The target is an HTH merR-type domain-containing protein from Actinomycetes.

Target sequence: MTVDGTMHIGELAERTGLSLRSLRHWDELGLVHASGRTEGGFRLYSEADEQRVRLIMSMKPFGFTLEELAELADAIEAAPADPLSALPDERATWFRDEMQRRRDKLARQLEDADELLERIRPS

Starting nanobody, numbered sequentially along the chain: QVQLVESGGGSVQPGESLRLSCQASGRGFRFMVFAWYRQAPGKQRELVARISLNGYETYGDSAWGRFTISRDNTRNTVYLQMTSLNVEDTAVYYCNGLRLSLDPDESDEEYWGRGTQVTVSS

Co-folded model of the target and the binder:
Amino acid sequence: MTVDGTMHIGELAERTGLSLRSLRHWDELGLVHASGRTEGGFRLYSEADEQRVRLIMSMKPFGFTLEELAELADAIEAAPADPLSALPDERATWFRDEMQRRRDKLARQLEDADELLERIRPS
Amino acid sequence: QVQLVESGGGSVQPGESLRLSCQASGRGFRFMVFAWYRQAPGKQRELVARISLNGYETYGDSAWGRFTISRDNTRNTVYLQMTSLNVEDTAVYYCNGLRLSLDPDESDEEYWGRGTQVTVSS
Repeated sequence: MTVDGTMHIGELAERTGLSLRSLRHWDELGLVHASGRTEGGFRLYSEADEQRVRLIMSMKPFGFTLEELAELADAIEAAPADPLSALPDERATWFRDEMQRRRDKLARQLEDADELLERIRPS
Repeated sequence: QVQLVESGGGSVQPGESLRLSCQASGRGFRFMVFAWYRQAPGKQRELVARISLNGYETYGDSAWGRFTISRDNTRNTVYLQMTSLNVEDTAVYYCNGLRLSLDPDESDEEYWGRGTQVTVSS
């Protein structure tokens, strides 16, 4: 199925752990885009496409909208050493602040889970 | 939050043309599906045209062959070019937008404009 670093959508789903239905949906939205097609018209994905899927999956817990996910993913791909430099100043500030806020929310949720686990520990 | 504002309506004679515009405010235009609907007095609201986020167009029976929907992602604007207008086209025309969700199982967010009146009379 994979030849020379390309793969069909089924293998991409297996490699990333994203459901086939979600991956098709993301491709249809243009959030992820196949790099090529077979003679029969089946989509072909590259290693770079796999990395983009993994990147978007990692951002999902933060609750960003489609436009925000695309914006941030594009920035990271364009300027890996300093992603926010690829954005207008206003957007860079917003992402920096919002990412911090959402990270802090996730941290509090983890603390709450730790407390619950302690409460259900046998005495 | 997305706000949709229609413009370009007015009174015209049969056979004339009009171009409606729908300006979308807010973020996320790229990931929206847009449509024009119309409602004549005493009738149900009906689809006129729809355009997907990648530009694929579909048309209601009444609009086929006479109307063209288009979108300009740089101006956050959707258009309805109407030609060969007749009296039956008299209606309030509404811009509709669906903001698509990342998860295919979640409901899309639907937005409506307030409408713009199109009147075709001799």

Every structure and binding effect described here is a computational prediction, not a measurement.

## Round 1: position 100

The first mutation puts tyrosine in place of the binder's Leu100, a CDR3 residue resting against target Leu29. Under this mutation, predicted affinity moves downward. The variant has no reliable pose, so contacts cannot explain the loss, and the starting design remains the running best.

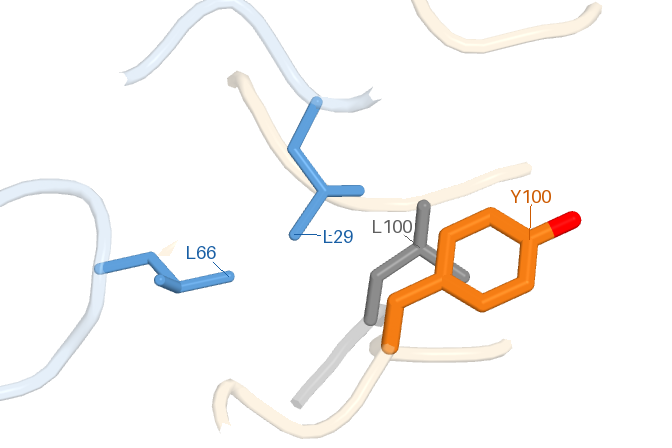
Tyrosine in place of Leu100 near target Leu29 and Leu66, with the old side chain gray, the new one orange and target residues blue. Here and below, any dashes link polar atoms that lie close in one sampled model; some don't hold up in repeat predictions, and the text doesn't count them.

## Round 2: position 102

Tyrosine goes in place of Leu102, which nestles among target Trp26, Lys60, Leu66 and Leu69 and makes a backbone hydrogen bond to Trp26. The Tyr102 variant loses predicted affinity. Its placement is uncertain, but this largely hydrophobic pocket may be shaped better for leucine than for a polar-tipped ring.

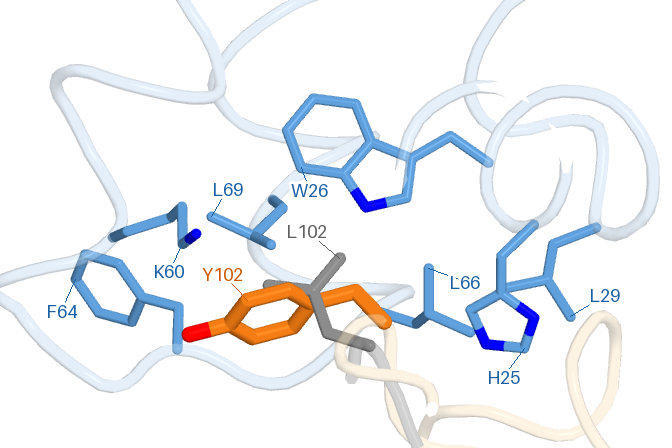
Tyrosine in place of Leu102, with target Trp26, Lys60, Leu66 and Leu69.

## Round 3: positions 27, 54 and 102

Lysine goes in place of Arg27, serine in place of Asn54 and alanine in place of Leu102. Arg27, in CDR1, pairs with target Glu67 and Glu71 and lies against Arg91; Asn54, in CDR2, grazes target Glu28; Leu102 fills its pocket. The computed verdict is reduced binding. No dependable pose emerges. Alanine may underfill the pocket, though its effect is not isolated.

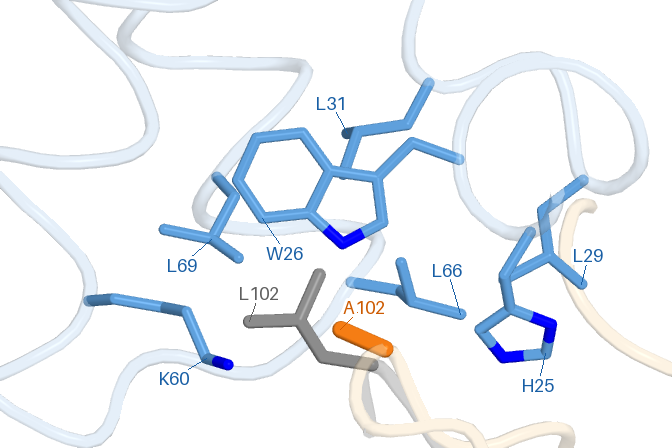
Alanine in place of Leu102, with target Trp26, Lys60, Leu66 and Leu69.

## Round 4: position 28

Alanine goes in place of Gly28, whose backbone hydrogen-bonds to target Glu67. This variant's predicted binding is far stronger than that of the running best, and it is carried forward.

Ala28 itself only brushes Glu67, but the contacts around it shift. Binder Arg27 releases target Glu67 and Glu71, binder Arg99 takes up a salt bridge with Glu67, and binder Arg30 pairs with target Asp74 despite approaching the positive Arg52. Alanine allows fewer backbone conformations than glycine, so it probably settles CDR1 into a more favorable shape.

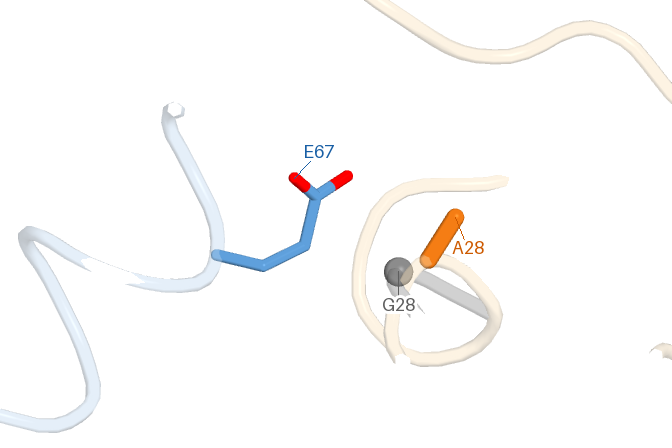
Alanine in place of Gly28, beside target Glu67.

## Round 5: position 31

Tryptophan goes in place of Phe31, which sits against target Leu29, Leu66, Glu67 and Ala70. As modeled, it appears to impair binding. Trp31 keeps those neighbors and reaches target Gly30 and Leu31, but binder Arg30 moves away from Arg52 and loses its salt bridge with Asp74. The larger ring may displace the loop, costing more than the added contact returns.

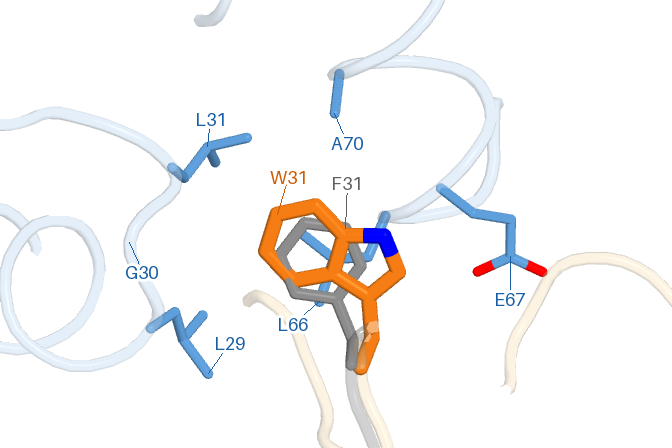
Tryptophan in place of Phe31, with target Leu29, Gly30, Leu31, Leu66, Glu67 and Ala70.

## Round 6: positions 31, 100 and 102

Tyrosine goes in place of Phe31, phenylalanine in place of Leu100 and threonine in place of Leu102. The first two old residues share target Leu29, while Leu102 occupies the Trp26 pocket, its backbone now bonded to target His25 too. Under these mutations, predicted affinity moves sharply downward. The pose is unreliable; altering these hydrophobic contacts together may disrupt the core of the interface.

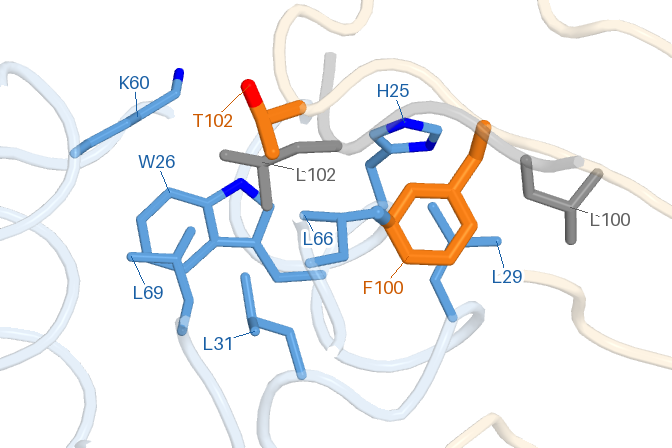
Threonine in place of Leu102 and phenylalanine in place of Leu100, with target Trp26, Leu29 and Leu66.

## Round 7: positions 53, 54 and 99

Isoleucine goes in place of Leu53, lysine in place of Asn54 and lysine in place of Arg99. The old residues touch target Leu29, skim Glu28 and pair with Glu67, respectively. The variant loses predicted affinity and is set aside.

Ile53 and Lys99 keep their partners. Lys54 bonds to the side chain and backbone of target Asp27 and leans on Glu28, but nears the positive Arg43. Binder Arg27 regains contact with Glu67, while Leu102 loses target Leu69. Charge repulsion or looser pocket packing could outweigh the gains.

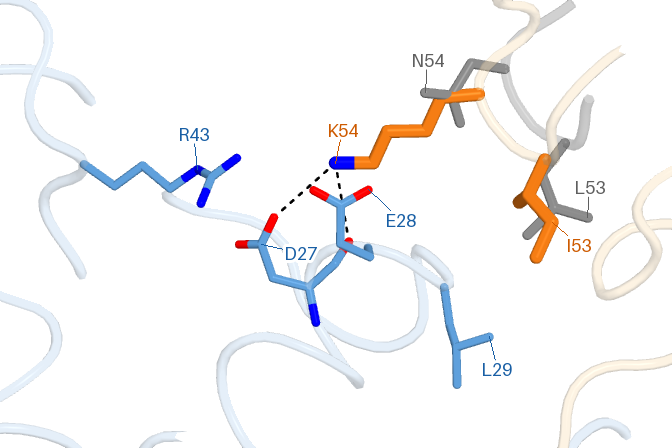
Lysine in place of Asn54 and isoleucine in place of Leu53, with target Asp27, Glu28, Leu29 and Arg43.

## Round 8: positions 53, 54 and 101

Isoleucine in place of Leu53 and lysine in place of Asn54, beside target Leu29 and Glu28, now come with phenylalanine in place of Ser101, whose backbone bonds to target His25. The computed verdict is improved binding, and all three are carried forward.

Ile53 and Phe101 preserve the old contacts. Lys54 again engages Asp27 and Glu28, this time without approaching Arg43. A positive charge suits that acidic patch, but the contrast with round 7 could reflect keeping Arg99, adding Phe101, or both.

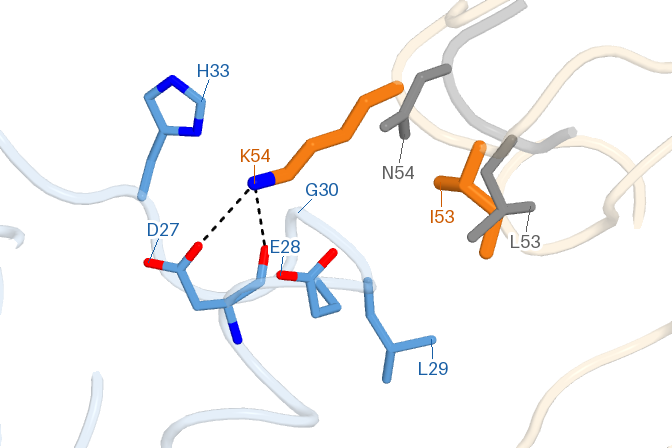
Lysine in place of Asn54 and isoleucine in place of Leu53, with target Asp27, Glu28 and Leu29.

## Round 9: positions 52, 56 and 98

Threonine goes in place of Ser52, glycine in place of Tyr56 and glutamate in place of Leu98. None of the old residues consistently touches the target. Predicted binding is weaker than that of the running best. The new residues also stay clear, so contacts do not explain the loss.

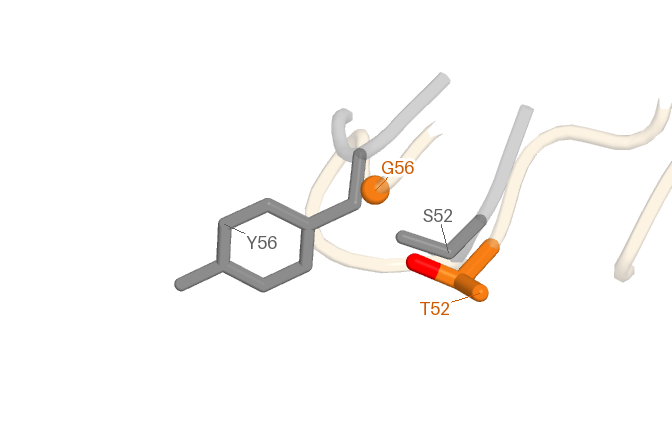
Threonine in place of Ser52 and glycine in place of Tyr56, with no target residue close enough to draw.

## Round 10: positions 30, 31 and 105

Phenylalanine goes in place of Arg30, histidine in place of Phe31 and asparagine in place of Asp105. Arg30 pairs with target Asp74, Phe31 covers Leu29 and Leu66, and Asp105 pairs with target Arg21. As modeled, the combination appears to impair binding severely. No trustworthy pose results, plausibly because the salt-bridging charges vanish just as a hydrophobic contact turns more polar.

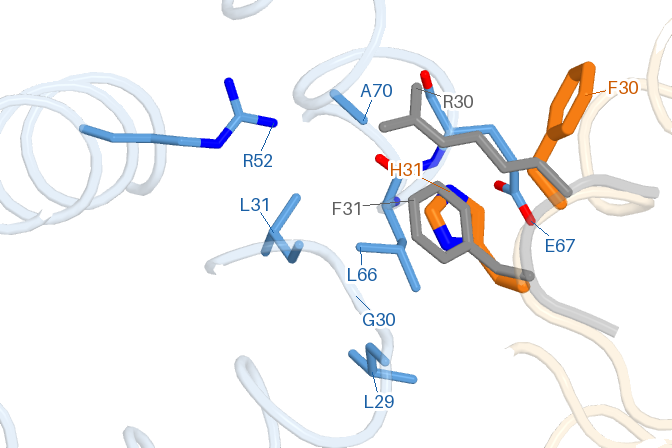
Histidine in place of Phe31 and phenylalanine in place of Arg30, laid onto the earlier design's pose near target Leu29, Arg52 and Leu66.

## Round 11: position 98

Glutamate in place of Leu98, which makes no lasting target contact, is now tried alone. Under this mutation, predicted affinity moves downward. Glu98 makes none either, so the cause is unclear; leucine may help support CDR3. This mutation could account for at least part of the loss in round 9.

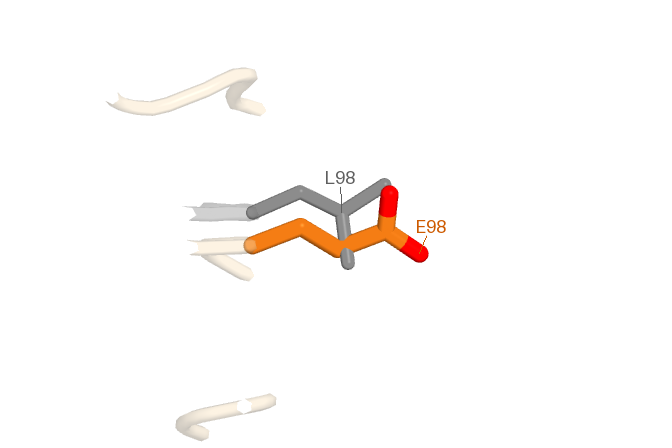
Glutamate in place of Leu98, with no target residue close enough to draw.

## Round 12: position 57

Threonine goes in place of Glu57, a CDR2 residue not engaged with the target. The Thr57 variant roughly keeps its predicted affinity. Threonine also stays out of the interface, which likely explains the indifference, and the running best stands.

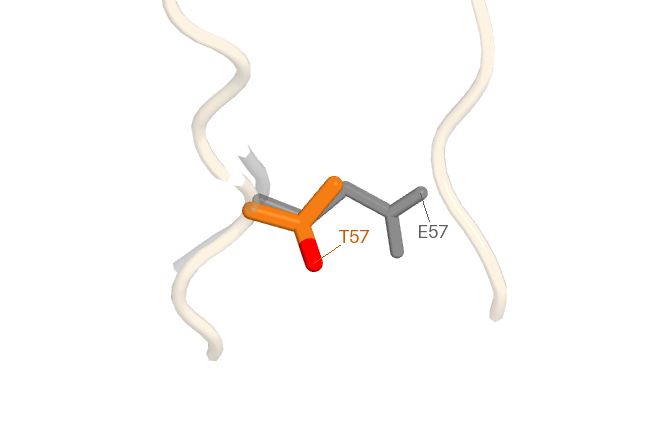
Threonine in place of Glu57, with no target residue close enough to draw.

## Round 13: positions 30, 101 and 102

Glutamine goes in place of Arg30, and methionine in place of both Phe101 and Leu102. The old residues pair with target Asp74, bond to His25 and fill the Trp26 pocket, respectively. The computed verdict is greatly reduced binding.

Gln30 merely grazes target Ala70. Both methionines keep backbone bonds to His25, and Met102 occupies the pocket, reaching Leu66, but loses the hydrogen bond to Trp26. That loss and the missing salt bridge are both plausible causes.

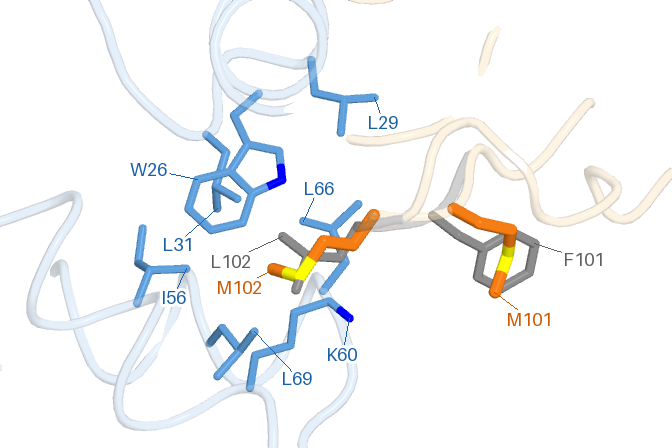
Methionine in place of Leu102 and Phe101, with target Trp26, Lys60, Leu66 and Leu69.

## Round 14: positions 54, 101 and 107

Threonine goes in place of Lys54, serine in place of Phe101 and aspartate in place of Ser107. Lys54 holds target Asp27 and Glu28, Phe101 bonds to His25, and Ser107 has no regular partner. Predicted binding is far weaker than that of the running best.

Ser101 keeps the backbone bond, while Thr54 and Asp107 do not engage the target. Losing the lysine's grip is the most visible explanation, though the other mutations may contribute.

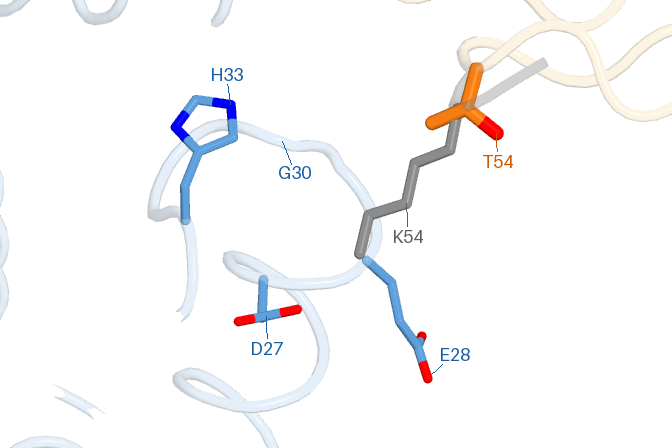
Threonine in place of Lys54, near target Asp27 and Glu28.

## Round 15: position 27

Leucine goes in place of Arg27, which now pairs with target Glu90 and lies against the like-charged Arg91. As modeled, it appears to impair binding. Leu27 only skims target Glu67, Glu71 and Arg91. Removing the repulsion apparently does not repay the lost salt bridge on this highly charged surface.

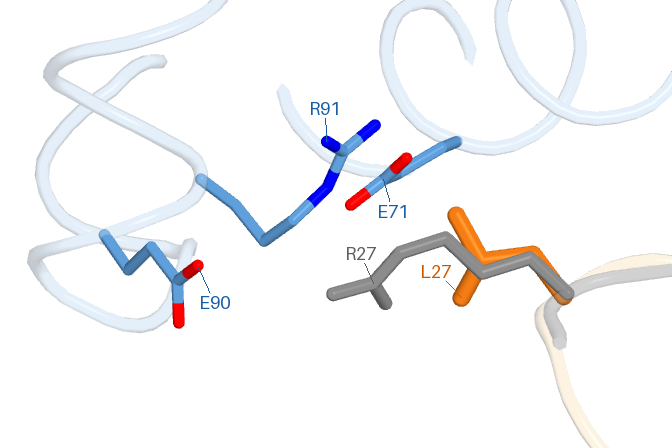
Leucine in place of Arg27, with target Glu71, Glu90 and Arg91.

## Round 16: positions 99, 100 and 102

Tryptophan goes in place of Arg99, methionine in place of Leu100 and tyrosine in place of Leu102. The old residues engage target Glu67, Leu29 and the Trp26 pocket, respectively. Under these mutations, predicted affinity moves steeply downward. The pose is unresolved, but Tyr102 is already unfavorable alone, and tryptophan cannot supply arginine's salt bridge.

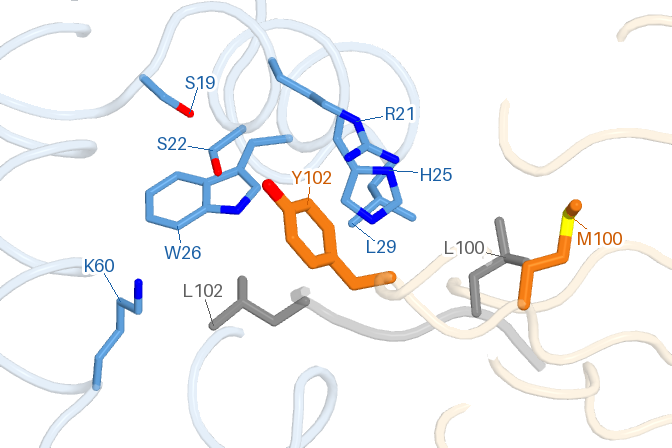
Tyrosine in place of Leu102 and methionine in place of Leu100, laid onto the earlier design's pose near target His25, Trp26 and Leu29.

## Round 17: positions 100, 108 and 110

Tyrosine goes in place of Leu100, serine in place of Asp108 and asparagine in place of Glu110. Leu100 touches target Leu29, while neither acidic residue has a steady partner. The variant gains predicted affinity and becomes the running best.

Tyr100 stays against Leu29, Ser108 and Asn110 remain off the interface, and binder Phe31 gains contact with target Leu31. Since Tyr100 alone is unfavorable in round 1, its effect may depend on the surrounding loops. Alternatively, the gain may come from shedding negative charge near an acidic target.

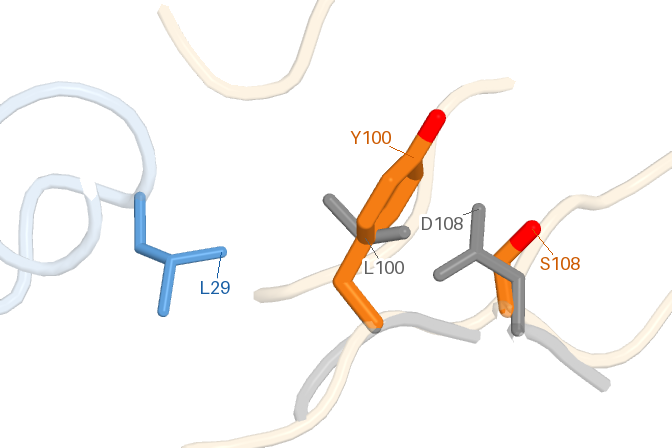
Tyrosine in place of Leu100 and serine in place of Asp108, with target Leu29.

## The resulting design

The round 17 variant is the best overall, with a confidently modeled interface and far stronger predicted binding than the start. It carries Ala28, Ile53, Lys54, Tyr100, Phe101, Ser108 and Asn110.

Final sequence: QVQLVESGGGSVQPGESLRLSCQASGRAFRFMVFAWYRQAPGKQRELVARISIKGYETYGDSAWGRFTISRDNTRNTVYLQMTSLNVEDTAVYYCNGLRYFLDPDESSENYWGRGTQVTVSS

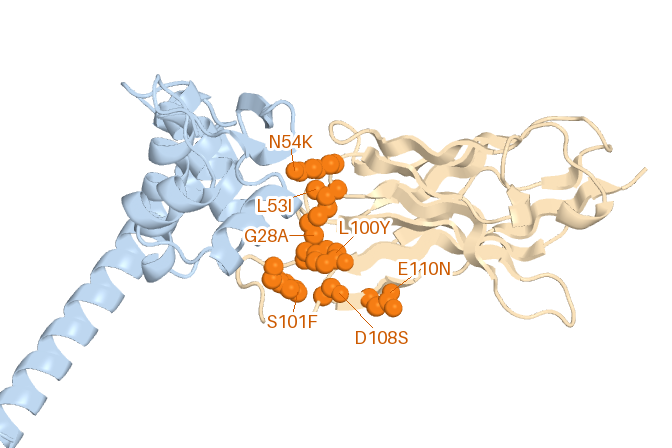
The final complex, with the target pale blue, the binder pale orange and side chains that differ from the start as orange spheres.

## What this target wants

The predictions favor a hydrophobic center ringed by complementary charges. Binder Phe31, Ile53 and Tyr100 gather around target Leu29, while Leu102 fills the pocket of target Trp26, Lys60, Leu66 and Leu69. The backbone at binder positions 101 and 102 bonds to target His25 and Trp26, and Pro104 rests against target Arg21 and His25.

At the rim, they favor positive side chains at binder positions 30, 54 and 99, facing target Asp74, Asp27 and Glu67, and a negative one at 105, facing Arg21. Arginine is preferred to leucine at 27, and alanine at 28 gives the clearest gain from a single mutation.

They disfavor tryptophan at 31, glutamate at 98 and every tested variant that replaces Leu102 or removes one of those rim charges, although most such changes come in combinations that leave individual blame uncertain.